Mutations in a minibinder against the sigma factor CnrH

The target is the RNA polymerase sigma factor CnrH from Pirellulaceae, possibly a single domain of it.

Target sequence: MKAGEEHSSEFVQLLTEHQRNLFTYIHSLLLNKEDVEEVLQETNLVLWRESSNFEIGTNFRAWACTVALNQVRAFIKRRKRHPVLFEEETISAIARRQEENSAHLDRRADALAGCVTKLSKRKRVILDQRYGQGQTVEEMAQEYGLTPAGVYKMLSRIRTALHLCVNQSLSVKS

Starting binder, a 66-residue miniprotein: SEEKEKAAEKLFRELEAELDEAMKKLPESLIKYSGLSPEEVSFTVMIPHILGMMEIDSIVDAVKAQ

Co-folded model of the target and the binder:
Amino acid sequence: MKAGEEHSSEFVQLLTEHQRNLFTYIHSLLLNKEDVEEVLQETNLVLWRESSNFEIGTNFRAWACTVALNQVRAFIKRRKRHPVLFEEETISAIARRQEENSAHLDRRADALAGCVTKLSKRKRVILDQRYGQGQTVEEMAQEYGLTPAGVYKMLSRIRTALHLCVNQSLSVKS
Amino acid sequence: SEEKEKAAEKLFRELEAELDEAMKKLPESLIKYSGLSPEEVSFTVMIPHILGMMEIDSIVDAVKAQ
């Protein structure tokens, strides 16, 4: 590894924003959760290492999915299991279908980000605690003086508002 | 039915746990390969995590509608 290599905040943000999509994409190709986690780690390392080959402002998702597909193929070759369900032609067909689904997810992710900015500060803090910082429902229950069921209800109400906002946003912009 | 509601709640918790586990590795990777503070990383991770939870909501709602 070359010492002192720096990555732009834009690249870091793109990589982070696409982790859910990459997980879903790889999972559709491998089906086994433990295998998906291994390949996702390898994909992230390759994306990070090859970041100089990505031009900011172009289609990050397509590039990242291409890298992920290559890692899936390499993973299958390393395993001595029967790869019949993962023949090249089949993998390519699944990958194409999931790439189309990932493009739809980009639009939803953009709409969601906009909708989050419209929430009250209190609601944004609650979301960040659970989904950004990774606090457990039990930890949040203690902090807010609620039962765990109360925390689930609080989070569910915020997500419901986000569902409505996102769906409205996507309908109007089409 | 009450039985479908309990099954839906169980499915939600199972999918939520899987998503939580999948998201654990992202902050570590970002901290290791970026100059972002832990707070900056958590803010950045929030959107994909929420998006995943919204997909879980949709799956659970579909199961409840059957």
């Amino acid at each position: 590894m070359k010492a002192g290599e720096e990555h732009s905040s834009e690249f870091v943000q793109l990589l982070t924003e696409h982790q859910r999509n990459l997980f879903t994409y790889i999972h559709s190709l491998l089906l086994n959760k433990e295998d998906v986690e291994e390949v996702l780690q390898e994909t992230n390392l390759v994306l990070w290492r090859e970041s100089s080959n990505f031009e900011i402002g172009t289609n990050f998702r397509a590039w990242a999915c291409t890298v992920a597909l290559n890692q899936v193929r390499a993973f299958i070759k390393r395993r001595k299991r029967h790869p019949v369900l993962f023949e090249e032609e089949t993998i390519s067909a699944i990958a194409r279908r999931q790439e189309e689904n990932s493009a739809h997810l980009d639009r939803r992710a953009d709409a969601l980000a906009g909708c989050v900015t419209k929430l009250s500060k209190r609601k944004r803090v609650i979301l960040d605690q659970r989904y950004g910082q990774g606090q457990t429902v039990e930890e949040m229950a203690q902090e807010y003086g609620l039962t765990p069921a109360g925390v689930y209800k609080m989070l569910s109400r915020i997500r419901t508002a986000l569902h409505l906002c996102v769906n409205q946003s996507l309908s109007v912009k089409s | 039915s009450e039985e479908k509601e309990k099954a839906a709640e169980k499915l939600f918790r199972e999918l939520e746990a899987e998503l939580d586990e999948a998201m654990k590795k992202l902050p570590e990777s970002l901290i290791k390969y970026s100059g972002l503070s832990p707070e900056e990383v958590s803010f950045t991770v929030m959107i994909p995590h929420i998006l995943g939870m919204m997909e879980i909501d949709s799956i659970v709602d579909a199961v409840k509608a059957q």

All structures and binding changes described here are computed predictions, and none has been observed experimentally.

1. Each trial alters the template, meaning the best design so far, initially the starting binder. Does H to Q at position 49 hurt or help predicted binding? Result: It hurts. H49, in the binder's second helix, lies against target Y131 and hydrogen-bonds to its backbone. Glutamine keeps the contact but loses the bond, which suggests that the ring holds its polar group at an angle the flexible amide does not reproduce.

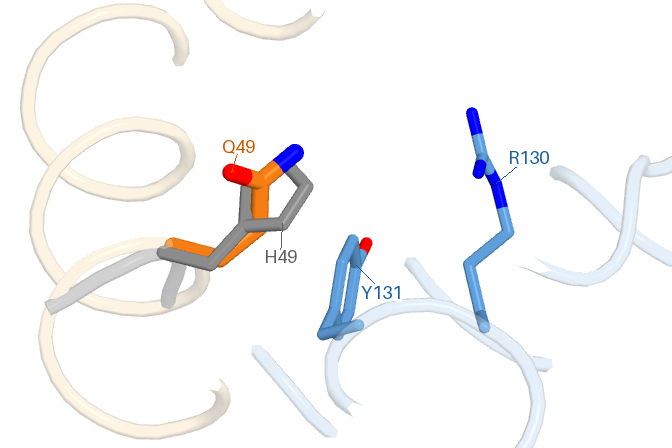
H to Q at position 49 beside target R130 and Y131, with the old side chain gray, the new one orange and target residues blue. The close-ups each come from a single predicted structure, whose polar contacts are dashed; a bond that most other predictions lack is treated as absent in the text.

2. Is the variant with D to G at position 57 predicted to bind more tightly than the template? Result: No, modelled binding is weaker. D57, late in the second helix, forms a salt bridge with target R159 and a hydrogen bond with H163. Glycine offers neither and generally destabilizes helices. The binder also moves, parting its E16 from target Y152.

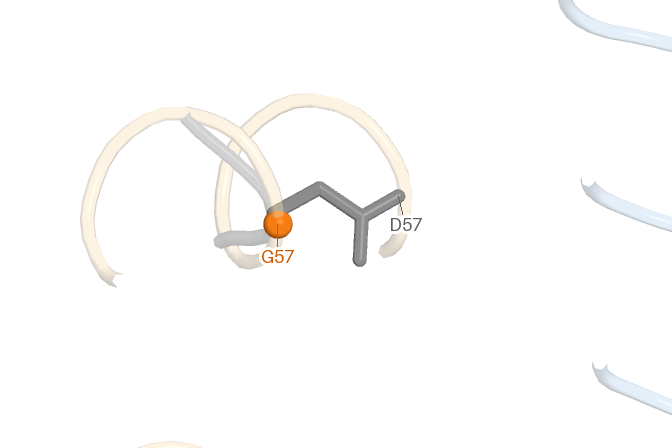
D to G at position 57, with the old binder laid onto the new pose and no target residue near enough to draw.

3. Would you expect T to I at position 44, together with P to V at position 48, to loosen the binder's hold? Result: No, the predicted hold tightens, and this variant becomes the template. In the second helix, T44 touches target Q13 and P48 touches target E17, yet neither replacement makes a lasting contact. The binder resettles, bringing its F43 onto target A113. The contacts hardly explain the gain. Removing a proline may steady the helix, but neither mutation is tested alone.

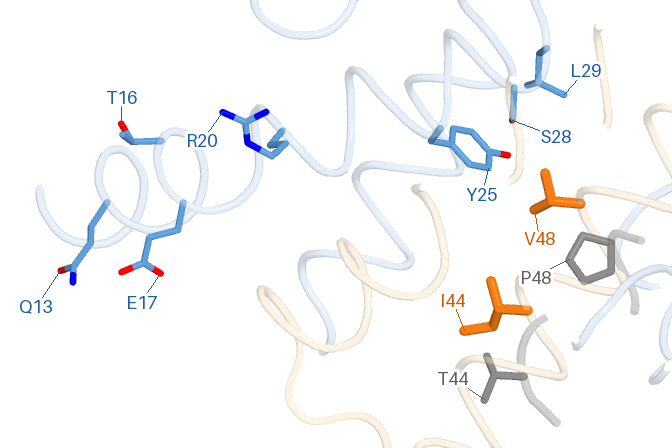
T to I at position 44 and P to V at position 48, near target Q13, T16, E17 and R20.

4. Can R to A at position 13, with D to F at position 57, be regarded as beneficial for engaging the target? Result: No, the pair is predicted to be severely detrimental. In the first helix, A13 gives up the contact R13 makes with target Y152. F57 leans on target R159 but cannot replace aspartate's salt bridge or its hydrogen bond to H163. Losing the charge probably contributes, as in trial 2, though position 13 may share the blame.

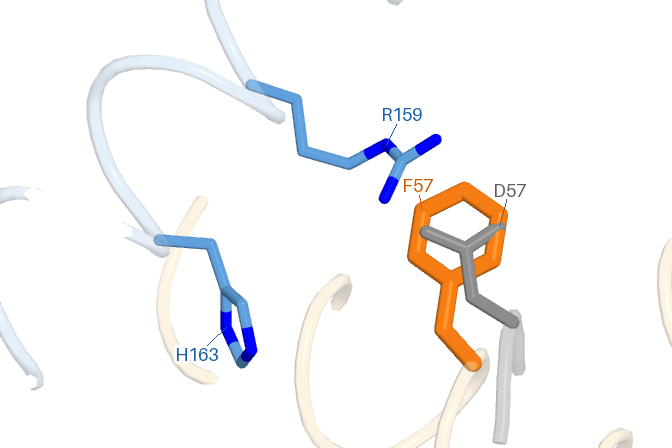
D to F at position 57, with target R159 and H163.

5. Does M to A at position 54, with E to L at position 55, hurt or help modelled binding? Result: Neither, so the template stays. In the second helix, M54 rests on target L112, H163 and V166, whereas alanine only grazes H163. L55 forfeits the salt bridge between E55 and target R108. The binder docks differently, and the contacts do not explain why these losses cost so little.

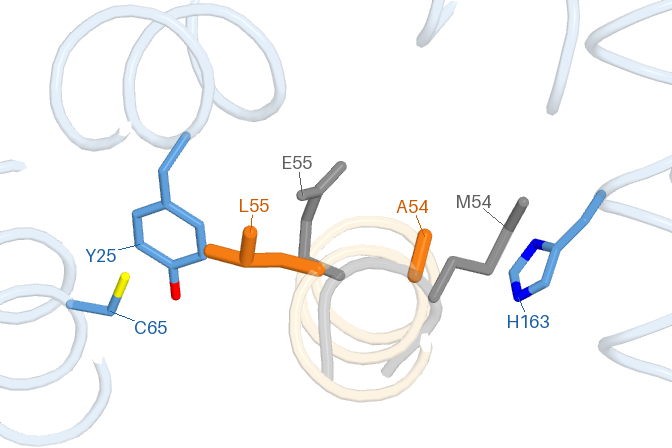
M to A at position 54 and E to L at position 55, with target Y25, C65 and H163 and the old binder laid onto the new pose.

6. With P to R at position 27, is the binder predicted to bind more tightly than the template? Result: Yes, it does in the model, and it becomes the new template. P27, in the first helix, has no persistent target contact. Arginine reaches out to hydrogen-bond with the backbone of target G132 and lie along Q133. Its long, polar-tipped side chain suits an exposed backbone, although relief from proline may also contribute.

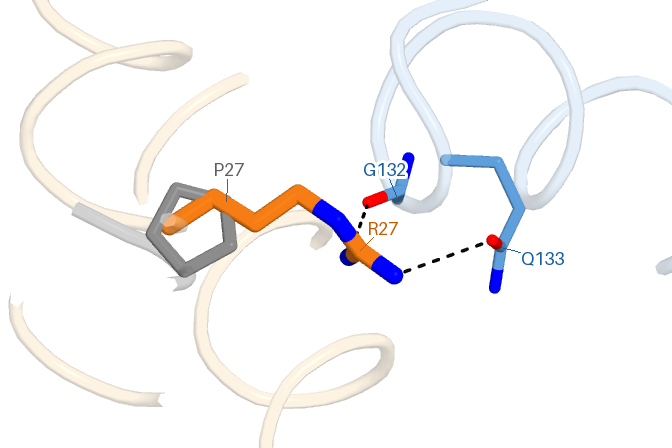
P to R at position 27 beside target G132 and Q133, with the old binder laid onto the new pose.

7. Would you expect L to S at position 36 to loosen the hold? Result: No, the predicted hold is about the same, and the mutation is left behind. This binder loop residue only brushes target R20, so serine has little to lose by making no regular contact. A salt bridge appears between binder E18 and target K33, without evident benefit.

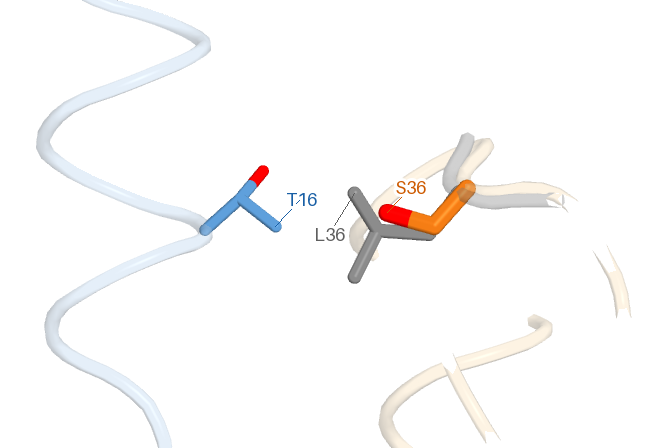
L to S at position 36 near target T16, with the old binder laid onto the new pose.

8. Can L to M at position 51 be considered beneficial? Result: No, it is predicted to be inconsequential and is not kept. L51, in the second helix, sits against target A109 and L112. Methionine preserves those contacts and extends to R108. Both side chains are hydrophobic and similar in size, so they probably cover this patch equally well.

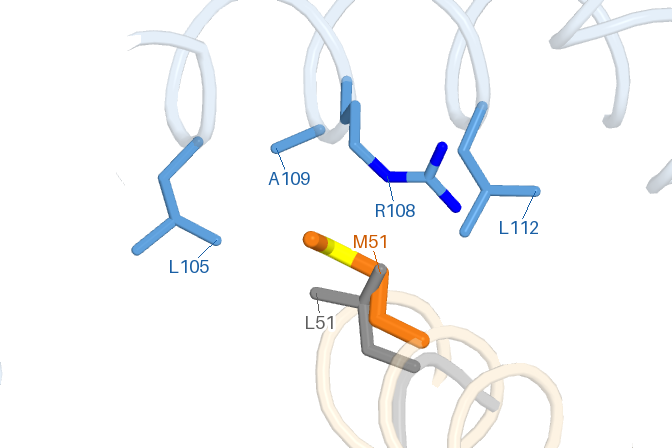
L to M at position 51, among target L105, R108, A109 and L112.

9. Does R to K at position 27, with M to F at position 54, hurt or help predicted binding? Result: Neither, and the template stands. Lysine hydrogen-bonds to the backbone of target Q133 instead of G132. F54 keeps target L112 and H163, trading V166 for R159 and L162, while binder D57 loses its hydrogen bond to H163. Each replacement seems to do roughly its predecessor's job, though opposing effects could cancel.

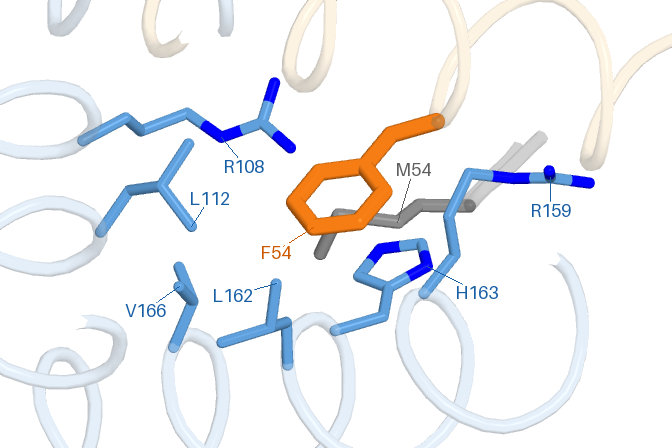
M to F at position 54, with target L112, R159, L162, H163 and V166.

10. Does the variant with M to L at position 46 and H to V at position 49 bind more tightly than the template in the model? Result: No, predicted binding is weaker. In the second helix, L46 retains methionine's contacts with target L127, D128 and Y131 and adds V116. V49 still touches Y131 but cannot hydrogen-bond to its backbone. That loss echoes trial 1 and is the likelier cause, although L46 is not tested separately.

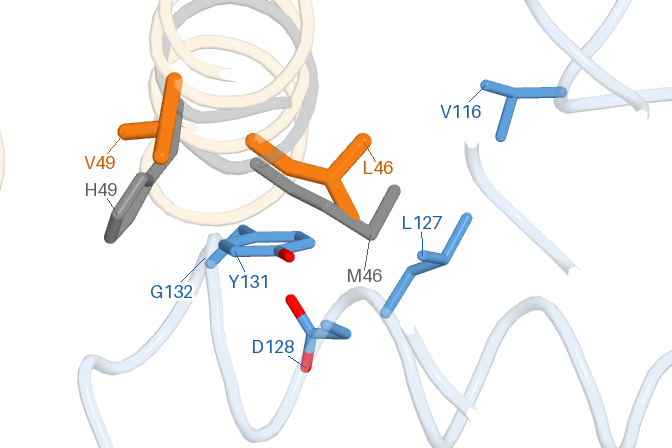
M to L at position 46 and H to V at position 49, near target V116, L127, D128 and Y131, with the old binder laid onto the new pose.

11. Would you expect E to V at position 55 to loosen the hold? Result: No, the computed hold is essentially unchanged, and E55 stays. In this template the glutamate only skims target R97 and R108. Valine meets target R61 instead as the binder moves. As in trial 5, the negative charge appears dispensable.

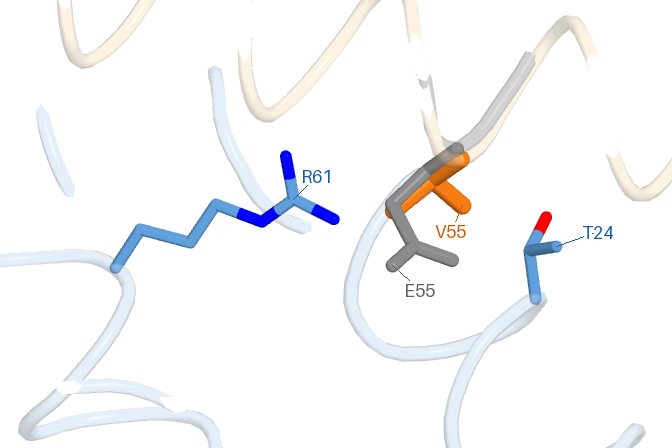
E to V at position 55 near target T24 and R61, with the old binder laid onto the new pose.

12. Can E to D at position 16, with I to V at position 56, be regarded as beneficial? Result: No, the predicted effect is negligible, and neither is adopted. E16, in the first helix, pairs with target R130 and hydrogen-bonds to Y152. The shorter aspartate keeps only the salt bridge, while neither residue at position 56 engages the target. The salt bridge may suffice, or new contacts of binder L30, Y33 and S34 with target W48 may compensate.

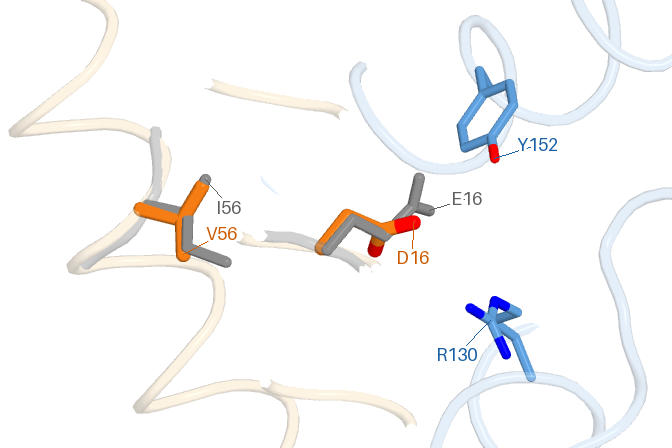
E to D at position 16 and I to V at position 56, with target R130 and Y152 and the old binder laid onto the new pose.

13. Does A to E at position 22 hurt or help predicted binding? Result: Neither, so alanine remains. This first-helix position has no consistent target contact in the template. Glutamate comes just within reach of target L31 and H82 but finds no salt bridge, which probably leaves its charge with little to contribute.

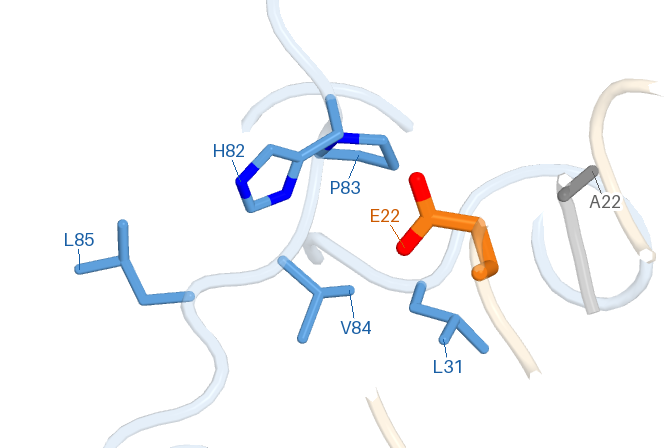
A to E at position 22, near target L31 and H82.

14. Is the variant with R to Q at position 27 and I to F at position 50 expected to bind more tightly than the template? Result: No, predicted binding is far weaker. Glutamine keeps the hydrogen bond to the backbone of target G132. I50, in the second helix, nestles among target L112, L127, Y131 and L162. Phenylalanine touches all of these plus R159, but the binder is displaced and its S42 loses a hydrogen bond to target Q133. The ring may be too bulky here, although losing the charge at position 27 could also matter.

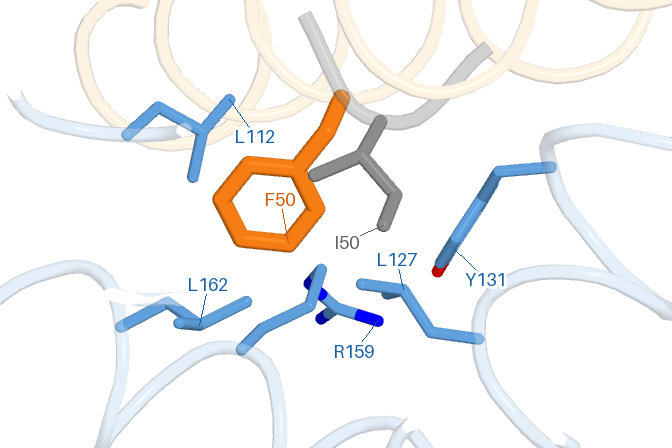
I to F at position 50, surrounded by target L112, L127, Y131, R159 and L162.

15. Would you expect L to Y at position 26, with M to P at position 53, to loosen the hold? Result: Yes, the predicted hold loosens greatly, and the variant cannot be placed reliably on the target. In the template, L26 of the first helix has no stable target contact, while M53 lies against target Y131 and R159. Proline lacks a backbone amide hydrogen and probably disrupts the second helix there, but a contribution from tyrosine cannot be excluded.

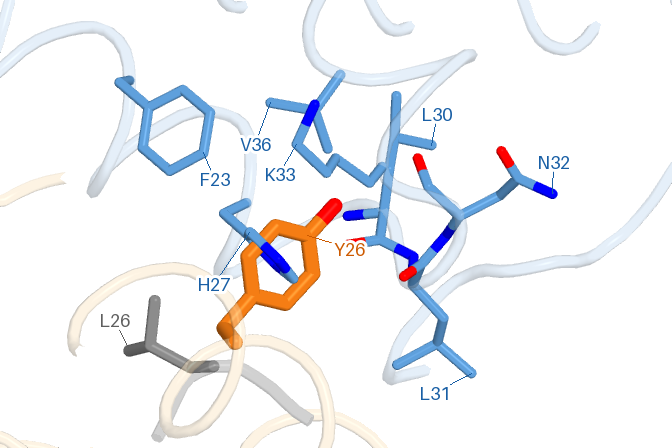
L to Y at position 26 near target F23, H27 and L30, with the variant laid onto the earlier design's pose.

16. Can A to L at position 22, with L to Q at position 36, be considered beneficial? Result: No, the pair is inconsequential in the prediction and is dropped. L22 gains a hydrophobic contact with target F23, and Q36 gives up leucine's faint touch on target R20. Together with trials 7 and 13, this suggests that both positions are peripheral.

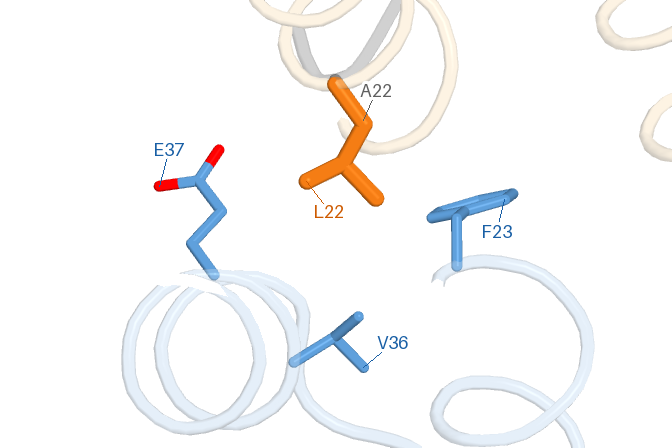
A to L at position 22 near target F23, V36 and E37, with the old binder laid onto the new pose.

17. Does L to Q at position 26 hurt or help modelled binding? Result: Neither, and the template is retained. Leucine has no lasting target contact to lose, and glutamine merely grazes target Q19. Binder L30 and S34 now meet target V12, to no apparent advantage. Tolerance here fits proline being the main problem in trial 15, though tyrosine is bulkier than glutamine.

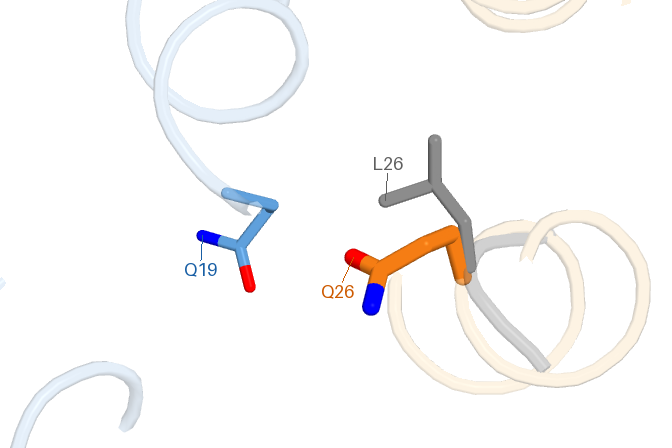
L to Q at position 26 beside target Q19, with the old binder laid onto the new pose.

18. With R to K at position 27 and L to Y at position 51, is predicted binding tighter than the template's? Result: No, it is essentially unchanged, and neither mutation is kept. Lysine makes only glancing contact with target G132 and Q133, so the hydrogen bond may not be the whole benefit of trial 6. Tyrosine keeps target L112, leaves A109 and reaches R20, L105 and R108. Binder F43, I47 and I50 each lose some hydrophobic contact, perhaps offsetting that wider reach.

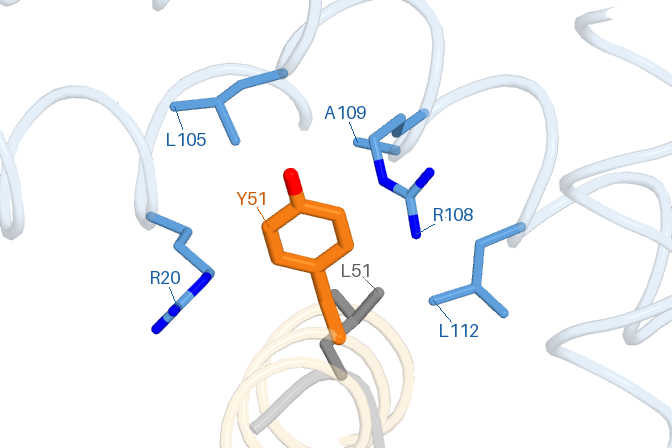
L to Y at position 51, among target R20, L105, R108, A109 and L112.

The best design overall is the template from trial 6, which carries P to R at position 27, T to I at position 44 and P to V at position 48. It is predicted to bind far better than the starting binder, with a confidently modelled interface.

Final sequence: SEEKEKAAEKLFRELEAELDEAMKKLRESLIKYSGLSPEEVSFIVMIVHILGMMEIDSIVDAVKAQ

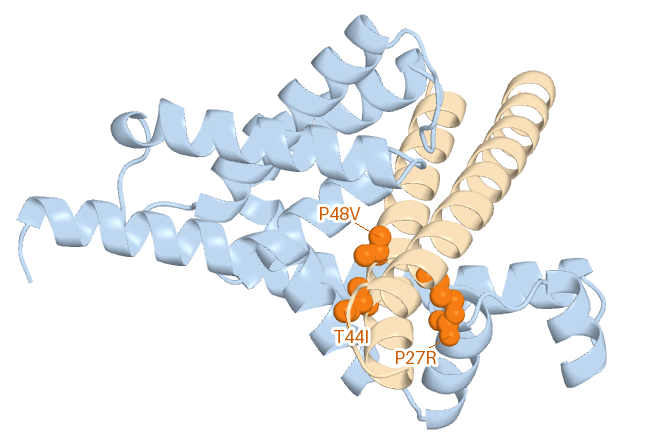
The whole final complex, with the target pale blue, the binder pale orange and the side chains that differ from the start as orange spheres.

For this target, the predictions favor an unbroken second helix that lays binder F43, M46, I47, I50, L51, M53 and M54 across the largely hydrophobic surface around target L112, A113, L127, Y131 and L162. Isoleucine looks the safer size at position 50, whereas positions 51 and 54 appear more accommodating.

Around that core they favor specific polar partners: histidine at position 49 for the backbone of target Y131, and aspartate at position 57 for target R159. The first helix supplies acidic side chains at positions 16 and 20 for target R130, and arginine, or possibly lysine, at position 27 beside target G132 and Q133.

The modelled results argue against helical prolines, against removing H49 or D57 and, less certainly, against an aromatic ring at position 50. Extra peripheral contacts from positions 22, 26 and 55 bring no predicted gain.